Tuning a helical minibinder against a polysaccharide biosynthesis domain

The target is a polysaccharide biosynthesis domain-containing protein from Bilateria, and the binder is an 82-residue miniprotein. However plausible they look, all the structures and binding effects here are computed, not measured.

Target sequence: MASSISQDLGLGSLNVNEQMAAASVLSKPADEFGNSEEIEMQWAVKAYGHAETYFNLICAVEPKLLRLTPYDDVIYQKFRAEFPDDKVAVLNQDIIKSKENKEKWRPFCESFKGIVDEYNFASLIRTDCTGEYSEANTFVVPKIQFLAFEIARNREGHNSELREKFNKKKAS

Starting binder: SEKERQRRRDKRKLERLYRRFRRLREEGADPREIDRALDALMAQILHVDLMDDLFDEDPRIQEIAADAEEYYLSVLRKHGFR

The two are predicted to dock like this:
Amino acid sequence: MASSISQDLGLGSLNVNEQMAAASVLSKPADEFGNSEEIEMQWAVKAYGHAETYFNLICAVEPKLLRLTPYDDVIYQKFRAEFPDDKVAVLNQDIIKSKENKEKWRPFCESFKGIVDEYNFASLIRTDCTGEYSEANTFVVPKIQFLAFEIARNREGHNSELREKFNKKKAS
Amino acid sequence: SEKERQRRRDKRKLERLYRRFRRLREEGADPREIDRALDALMAQILHVDLMDDLFDEDPRIQEIAADAEEYYLSVLRKHGFR
């Protein structure tokens, strides 16, 4: 049942970023409706719906083949130029938020202002790429940082085990 | 310097967003209005945390971030986040 949101919307040619935007629209902000059971569920922050859509996608298809944005090549090239040896399989929130790492992340993130839509919006990222989204395995980062880590995880093979681990029906 | 002026603007914006968020919660405002205030606050926290050096230097900002992040997680848990 990979990319079911994409299929439901008839958006089969869209990249993951465009599919994530469509999923956010389907979750509708609470400010557009009065109080109801549906609206209360929809006023959970948009990042949760994005995370579910993304996780389903990387479990359904080979992650090395995914393109998350039109700018994936530039994001990945710049990420590895600035962070050549940083590990992406298991992230350390304390290290990422350290003063030393923030000095490198700030210019990286700012260089995509006006290029990547919503580059600084809250996104949920898995701490350990071998696990699913859960409170213990999730933290919040700007969207552009999420893209940098996940594009690297996908291209460098760190997400490729998820399909067998979480979707055995489709294991070859 | 321009950096110092931007940091002061960023802190003033964070304080304004936090005061609005806290006021709405204390008044028991419409949950939709509280949620919009929370989203705006979280985006500014991420900005000062990762895009500005104010977070590490200012205990008041750390206090605001801790309060907002705990509320943010409580909303996710209530509405299906495992």
């Amino acid at each position: 049942m990979a990319s079911s949101i994409s299929q439901d919307l008839g958006l089969g040619s869209l990249n993951v970023n465009e599919q994530m935007a469509a999923a956010s629209v389907l979750s509708k902000p609470a400010d557009e409706f009065g109080n109801s059971e549906e609206i209360e569920m929809q006023w959970a922050v948009k990042a949760y719906g994005h995370a579910e859509t993304y996780f389903n996608l990387i479990c359904a298809v080979e992650p090395k083949l995914l393109r998350l944005t039109p700018y994936d090549d530039v994001i990945y090239q710049k990420f590895r130029a600035e962070f050549p040896d940083d590990k992406v399989a298991v992230l350390n929130q304390d290290i990422i938020k350290s003063k030393e790492n923030k000095e490198k992340w700030r210019p990286f993130c700012e260089s995509f202002k006006g290029i990547v839509d919503e580059y600084n919006f809250a996104s949920l990222i898995r701490t350990d790429c071998t696990g699913e989204y859960s409170e213990a395995n999730t933290f919040v980062v700007p969207k552009i940082q999420f893209l940098a880590f996940e594009i690297a995880r996908n291209r460098e093979g760190h997400n490729s085990e998820l399909r067998e681990k979480f979707n055995k029906k489709k294991a070859s | 310097s321009e950096k110092e002026r931007q940091r002061r603007r960023d802190k003033r914006k964070l304080e304004r967003l936090y005061r609005r968020f806290r006021r709405l919660r204390e008044e028991g405002a419409d949950p939709r209005e509280i949620d919009r205030a929370l989203d705006a606050l979280m985006a500014q926290i991420l900005h000062v945390d990762l895009m500005d050096d104010l977070f590490d230097e200012d205990p008041r900002i750390q206090e605001i971030a801790a309060d907002a992040e705990e509320y943010y997680l409580s909303v996710l848990r209530k509405h299906g986040f495992r």

The starting design meets the target with its second and third helices and nearby loops. On helix 2, binder L46, L50 and M51 lie against a largely nonpolar surface that includes target C109, A122 and V140 to P142. Binder D49 forms salt bridges with target K97 and K102. At the binder's tail, F81 nestles beside target Y48 and L124, while binder R77 and R82 hold target E135. Each mutant is made from the best design so far, called the parent, and compared with it.

1. G80A adds a methyl group to a tail glycine that only grazes target Y48. Predicted affinity is maintained, and the parent stays. The alanine rests against Y48, and a shift in pose brings binder A43 onto target F121, but these small contacts apparently add little.

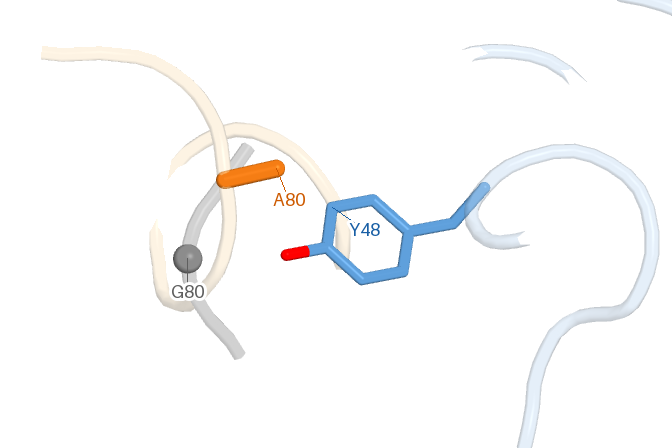
G80A beside target Y48, with the old side chain in gray, the new one in orange and target residues in blue. In every panel, a dashed line is a polar contact in that particular model; a bond that most other predictions lack is treated as absent in the text.

2. L46K and M51G change helix 2, where L46 touches target A122, V140 and V141, and M51 touches target C109 and Y119. We'd expect binding to be much weaker than the parent's. No reliable bound arrangement emerges. Putting a charge against nonpolar residues and deleting a methionine side chain could each be costly.

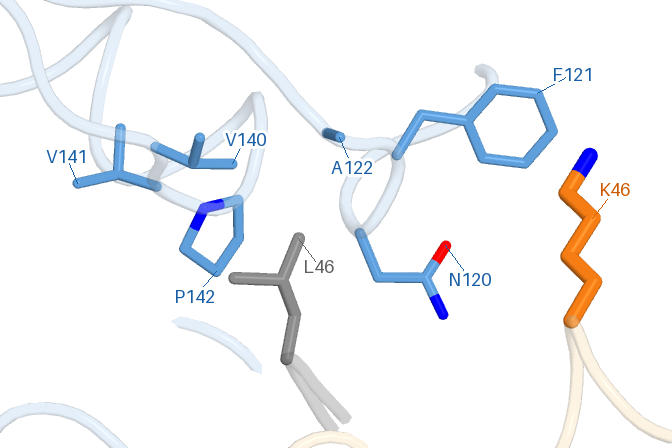
L46K laid onto the parent's pose, near target A122, V140, V141 and P142.

3. D53Y replaces a loop aspartate that skims target R106, and R82K changes the last residue, whose backbone hydrogen-bonds to that of target E135. After these mutations, the binder is predicted to bind more loosely. K82 keeps the backbone bond, while Y53 finds no lasting partner. The pose shifts and adds contacts with target I39, W43 and K46, so the contacts don't readily explain the loss.

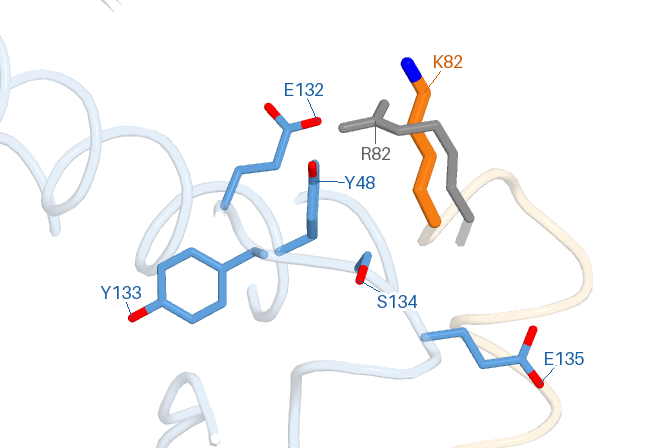
R82K with target Y48 and E132 to E135.

4. E57M, L76H, F81G and R82L come together. Binder E57 has no regular partner, L76 touches target V45, F81 sits among target Y48, L124, S134, E135 and T138, and R82 bonds to the E135 backbone. This binder is predicted to bind far less tightly, and it has no dependable pose. Losing the well-surrounded phenylalanine ring is a plausible cause, though the other mutations may contribute.

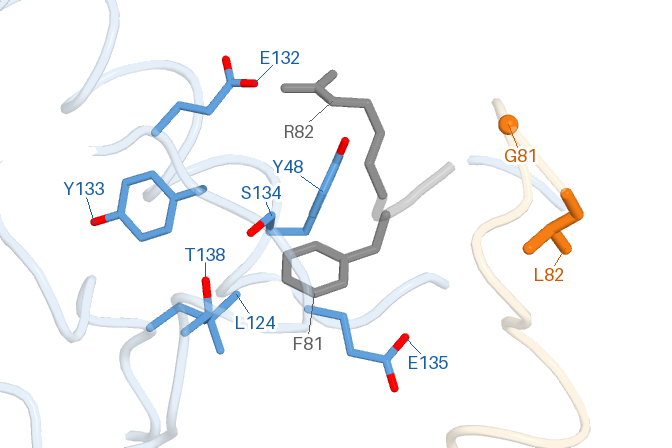
F81G and R82L laid onto the parent's pose, near target Y48, L124 and E135.

5. L46V shortens the leucine on target A122, V140 and V141, while L50E puts an acid in place of the leucine on target P142. The way I read the prediction, the pair is a large loss for binding. The mutant cannot be placed with confidence. A shorter side chain and a carboxylate that prefers water probably both make poor partners for this greasy patch.

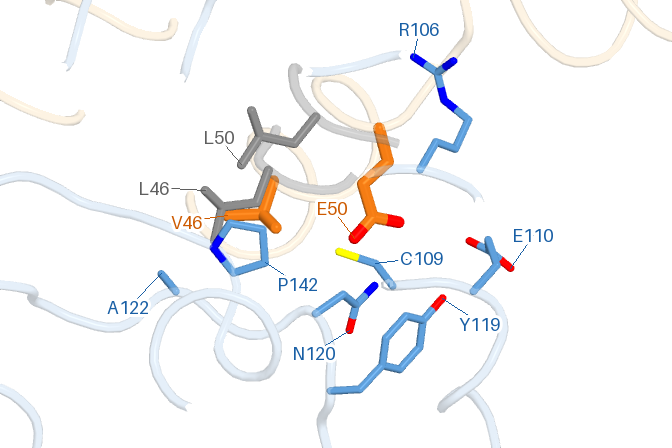
L50E and L46V with target R106, C109, A122 and P142.

6. R32L, L50Q, H79V and F81L span the interface. Binder R32 and H79 just brush target I39 and M41, respectively, L50 lies on target P142, and F81 fills the site by target Y48. For this mutant, computed binding is lower. Its pose is uncertain, so blame is hard to assign, although a polar glutamine at position 50 is one suspect.

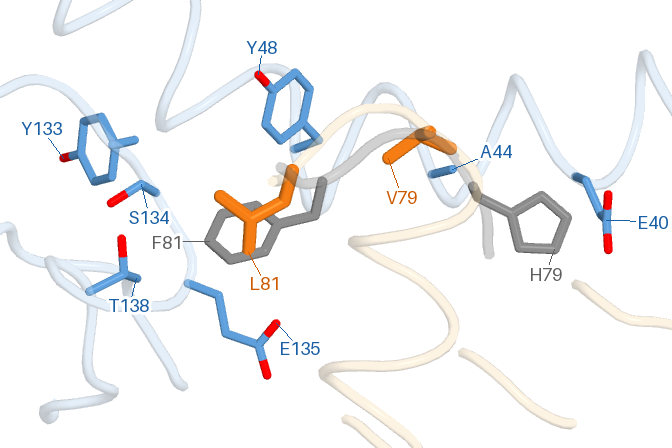
F81L and H79V with target E40, A44, Y48 and E135.

7. L46I moves the branch point of the side chain touching target A122, V140 and V141. Modelled affinity holds at about the parent's level, and the mutation is not kept. In a shifted pose, the isoleucine meets target A122 and P142. The site seems to accept a different shape when size and nonpolar character are preserved.

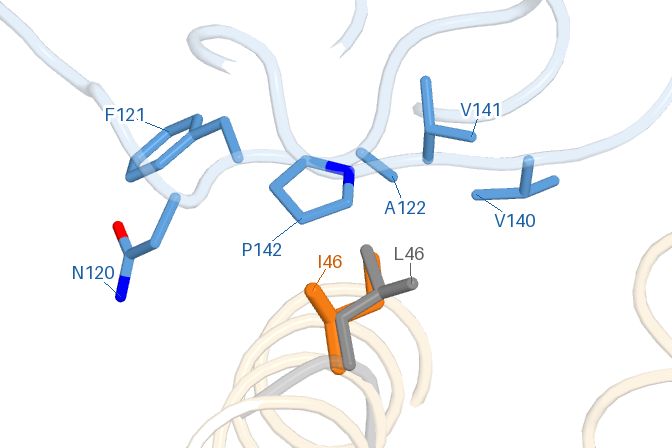
L46I among target N120 to A122 and V140 to P142.

8. D35L, D52Y, D53S and Y72I remove three acids and swap out a helix 3 ring. Binder D35 rests on target W43, D52 and D53 lie at the edge of target R106, and Y72 touches target V140. We'd expect much weaker binding than the parent's. No trustworthy pose results. Less negative charge near R106 or less bulk at position 72 might be responsible, but the effects cannot be separated.

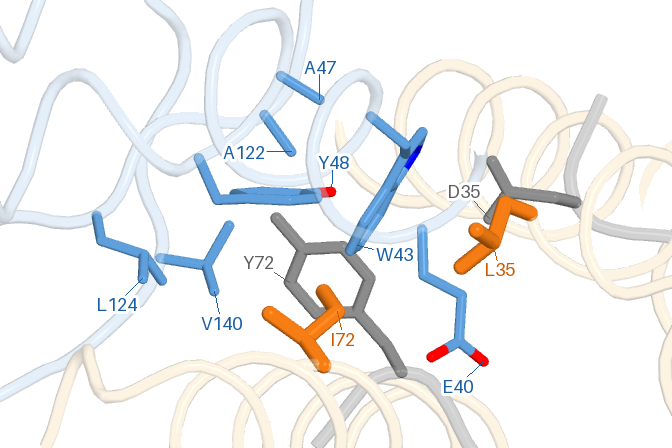
D35L and Y72I with target E40, W43, A47 and V140.

9. R32E, L50H, D53E and F55A alter helix 2 and the following loop. Only L50 has a firm contact, with target P142. Binder R32 and D53 graze target I39 and R106, and F55 has no consistent partner. After these mutations, the binder is expected to bind far more loosely, and its placement is unresolved. Histidine may be too polar for position 50, and losing F55 could unsettle the binder's own fold.

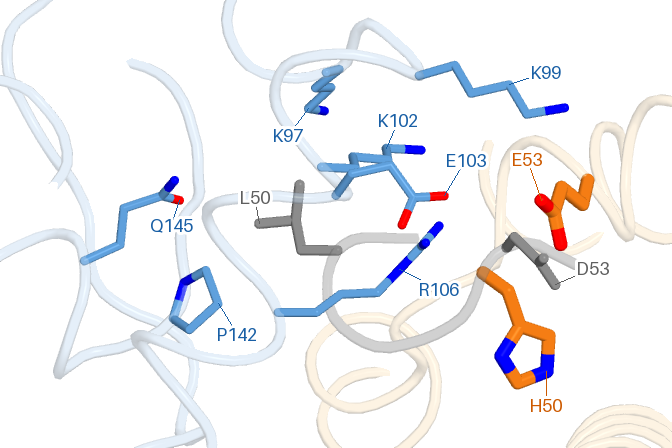
L50H and D53E laid onto the parent's pose, near target K102, R106 and P142.

10. L73Y puts a tyrosine on helix 3, where the leucine makes no sustained contact with the target. This binder is predicted to bind much more tightly, and it becomes the parent. Y73 lies against target L124 and E135 and hydrogen-bonds to target T138. The pose shifts, bringing binder M42, A43 and Y72 onto target V140, F121 and A47, respectively, while binder F81 leaves T138. Tyrosine probably suits this mixed surface because its ring spans a gap and its hydroxyl can reach a polar partner.

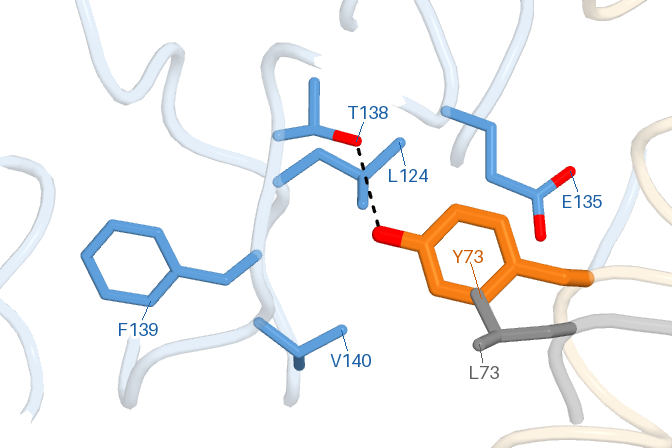
L73Y with target L124, E135, T138, F139 and V140.

11. M51S, D52W, Y73A and R77N are made together. In the new parent, M51 touches target R106 and E110, D52 skims R106, Y73 engages target L124, E135 and T138, and R77 forms a salt bridge with E135. As I read the prediction, this is a large loss for binding. There is no convincing pose. Removing the tyrosine that just helped is a likely cause, perhaps compounded by losing the arginine's charge.

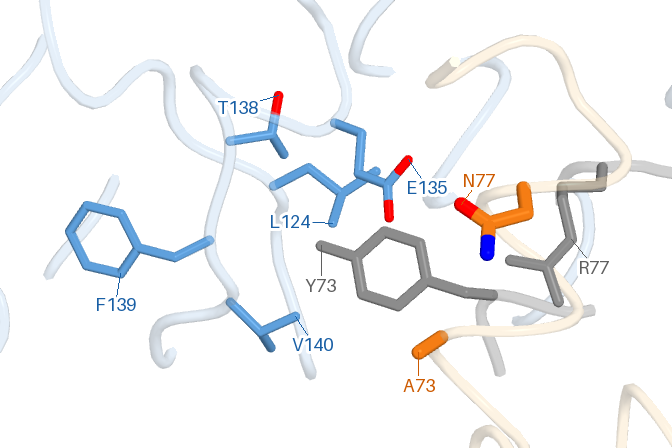
Y73A and R77N with target L124, E135 and T138.

12. D35Y replaces an aspartate that has no stable contact in this parent, and M51S shrinks the methionine on target R106 and E110. For this pair, predicted binding is higher, and both mutations carry forward. Y35 lies against target W43 and E40 and hydrogen-bonds to E40, while S51 touches and hydrogen-bonds to R106. Binder P31 and R32 settle onto target I39, though binder A43 and L50 give up some contacts. An aromatic partner for W43 is an appealing explanation, but the serine may share the credit.

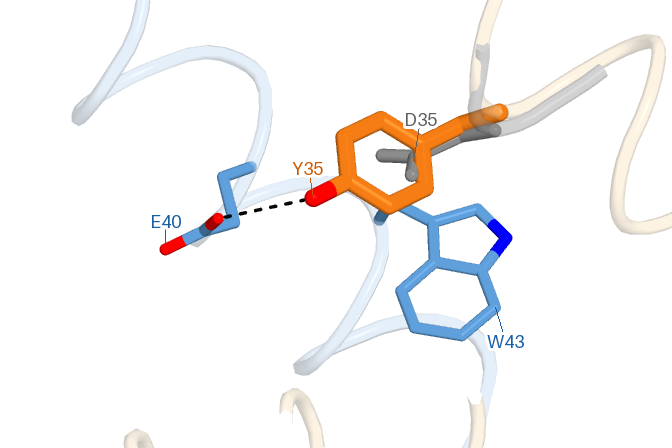
D35Y beside target E40 and W43, with the old binder laid onto the new pose.

13. Q6W, Y35N, F81K and R82N reach from helix 1 to the tail. Binder Q6 brushes target R106, Y35 engages target E40 and W43, F81 sits among target Y48, L124, S134 and E135, and R82 bonds to the E135 backbone. Predicted affinity decreases sharply. N35 still touches W43 but loses E40, and W6, K81 and N82 hold nothing consistently. Release of the tail probably matters, as lysine is a poor substitute for a nonpolar ring, and the smaller residue at 35 may add to the cost.

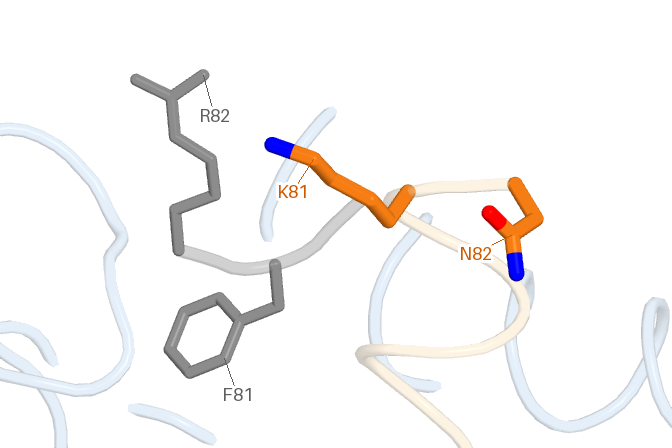
F81K and R82N, with the old binder laid onto the new pose and no target residue near enough to draw.

14. Q6I alone changes the helix 1 glutamine at the fringe of target R106. We'd expect binding on par with the parent's, so the parent stays. The isoleucine makes no lasting contact, which suggests that this position lies outside the working interface.

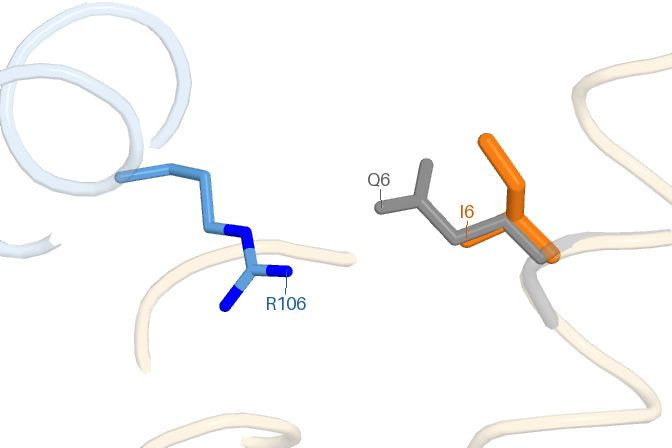
Q6I with target R106.

15. F81L trades the ring touching target Y48, L124, S134 and E135 for a smaller nonpolar group. After this mutation, the binder is predicted to bind about as before, and the parent keeps F81. The leucine retains all those neighbours except L124, which binder L76 picks up. Binder Y72 also gains target A47, while R82 loses its backbone bond. Nonpolar bulk seems sufficient here, which points toward the other mutations as the trouble in mutant 6, albeit on a different parent.

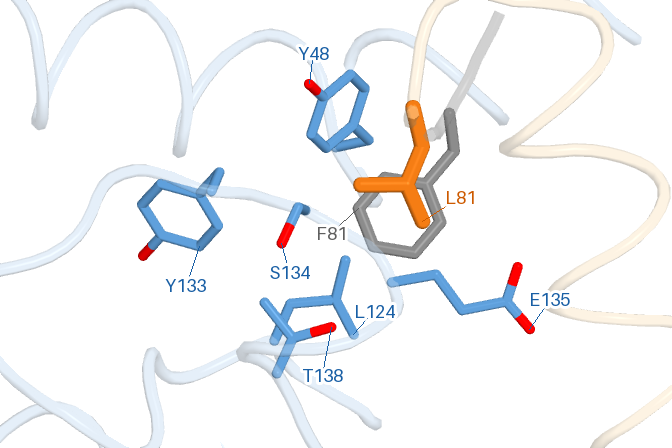
F81L with target Y48, L124, S134 and E135.

16. K13E, A40L, S51F and L54E arrive together. Of the old residues, only S51 has a regular partner, hydrogen-bonding to target R106. This binder is expected to bind more tightly, and all four mutations enter the parent. L40 and binder A43 meet target F121, and F51 lies on target R106 and E110. E13 and E54 make no persistent contact. Added nonpolar packing may outweigh the loss of salt bridges to target K102 and E37 and the approach of binder K3 to the like-charged R106, though no mutation is tested alone.

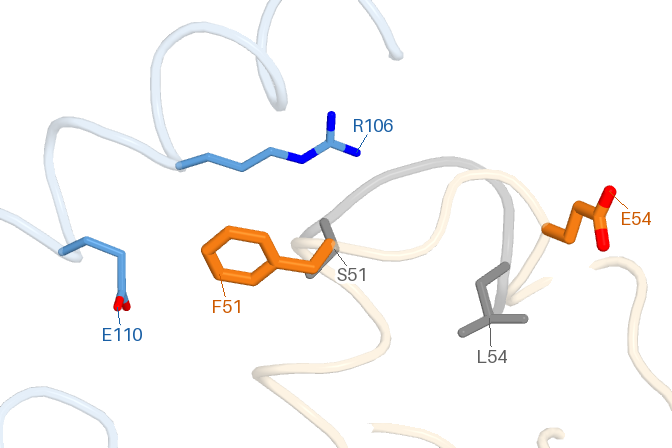
S51F and L54E with target R106 and E110.

17. L50E puts a charge in place of the leucine that now touches target K102, W105, R106 and C109 and makes a backbone hydrogen bond with R106. For this mutation, computed binding is lower, and the leucine stays. The glutamate only grazes its surroundings. Binder F51 also loses target E110, and binder D53 loses its salt bridge to R106. Despite the positive charges nearby, the site seems to want nonpolar contact, which the long stems of lysine and arginine can offer.

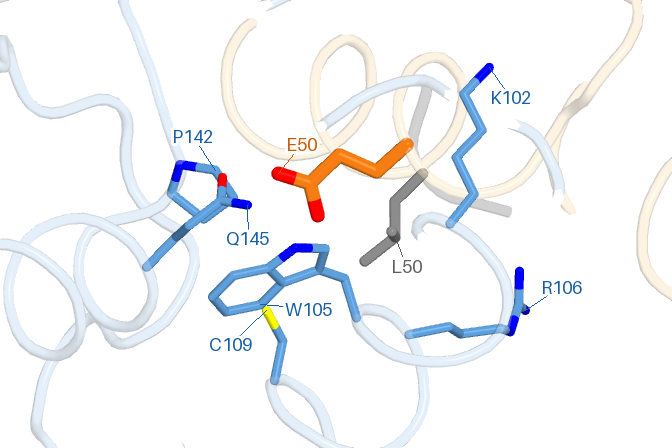
L50E with target K102, W105, R106, C109 and P142.

The best design overall is mutant 16, which has a confidently modelled interface and is predicted to bind far better than the start. It carries K13E, D35Y, A40L, M51F (by way of serine), L54E and L73Y.

Final binder: SEKERQRRRDKRELERLYRRFRRLREEGADPREIYRALDLLMAQILHVDLFDDEFDEDPRIQEIAADAEEYYYSVLRKHGFR

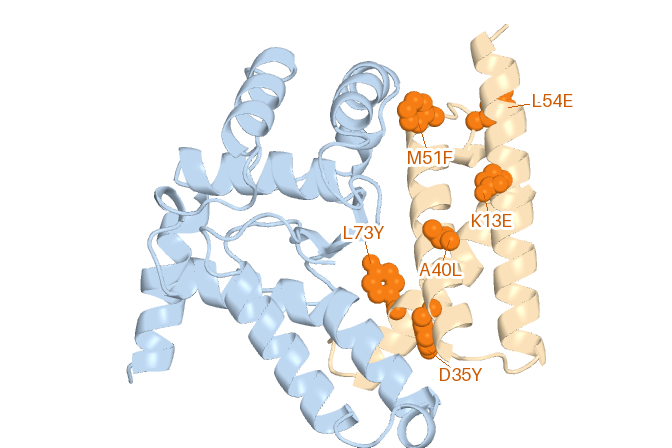
The final complex, with the target in pale blue, the binder in pale orange and side chains that differ from the start as orange spheres.

So what does this target want? Along binder helix 2, the predictions favor a nonpolar centre: leucine or isoleucine at 46 against target A122 and P142, and leucine at 50 beside target W105 and C109. They also favor the combinations that supply tyrosine at 35 for target E40 and W43, leucine at 40 for target F121, and phenylalanine at 51 for target R106 and E110, although the separate contributions are unknown.

On helix 3, the clearest predicted gain is tyrosine at 73, which combines packing on target L124 with a hydrogen bond to target T138. The tail does best with a bulky nonpolar residue at 81, either phenylalanine or leucine, beside target Y48. Salt bridges border these patches in the final model, joining binder D49 to target K97 and K102, binder D53 to target R106, binder R77 to target E135, and binder K78 to target E40.

The predictions argue against a charge at binder position 50. With less certainty, since the mutations came in groups, they also disfavor other polar residues there, lysine at 46, alanine at 73, and glycine or lysine at 81. Overall, they favor keeping the nonpolar sites filled, using tyrosine where packing and a hydrogen bond are both available, and leaving charges at the rim.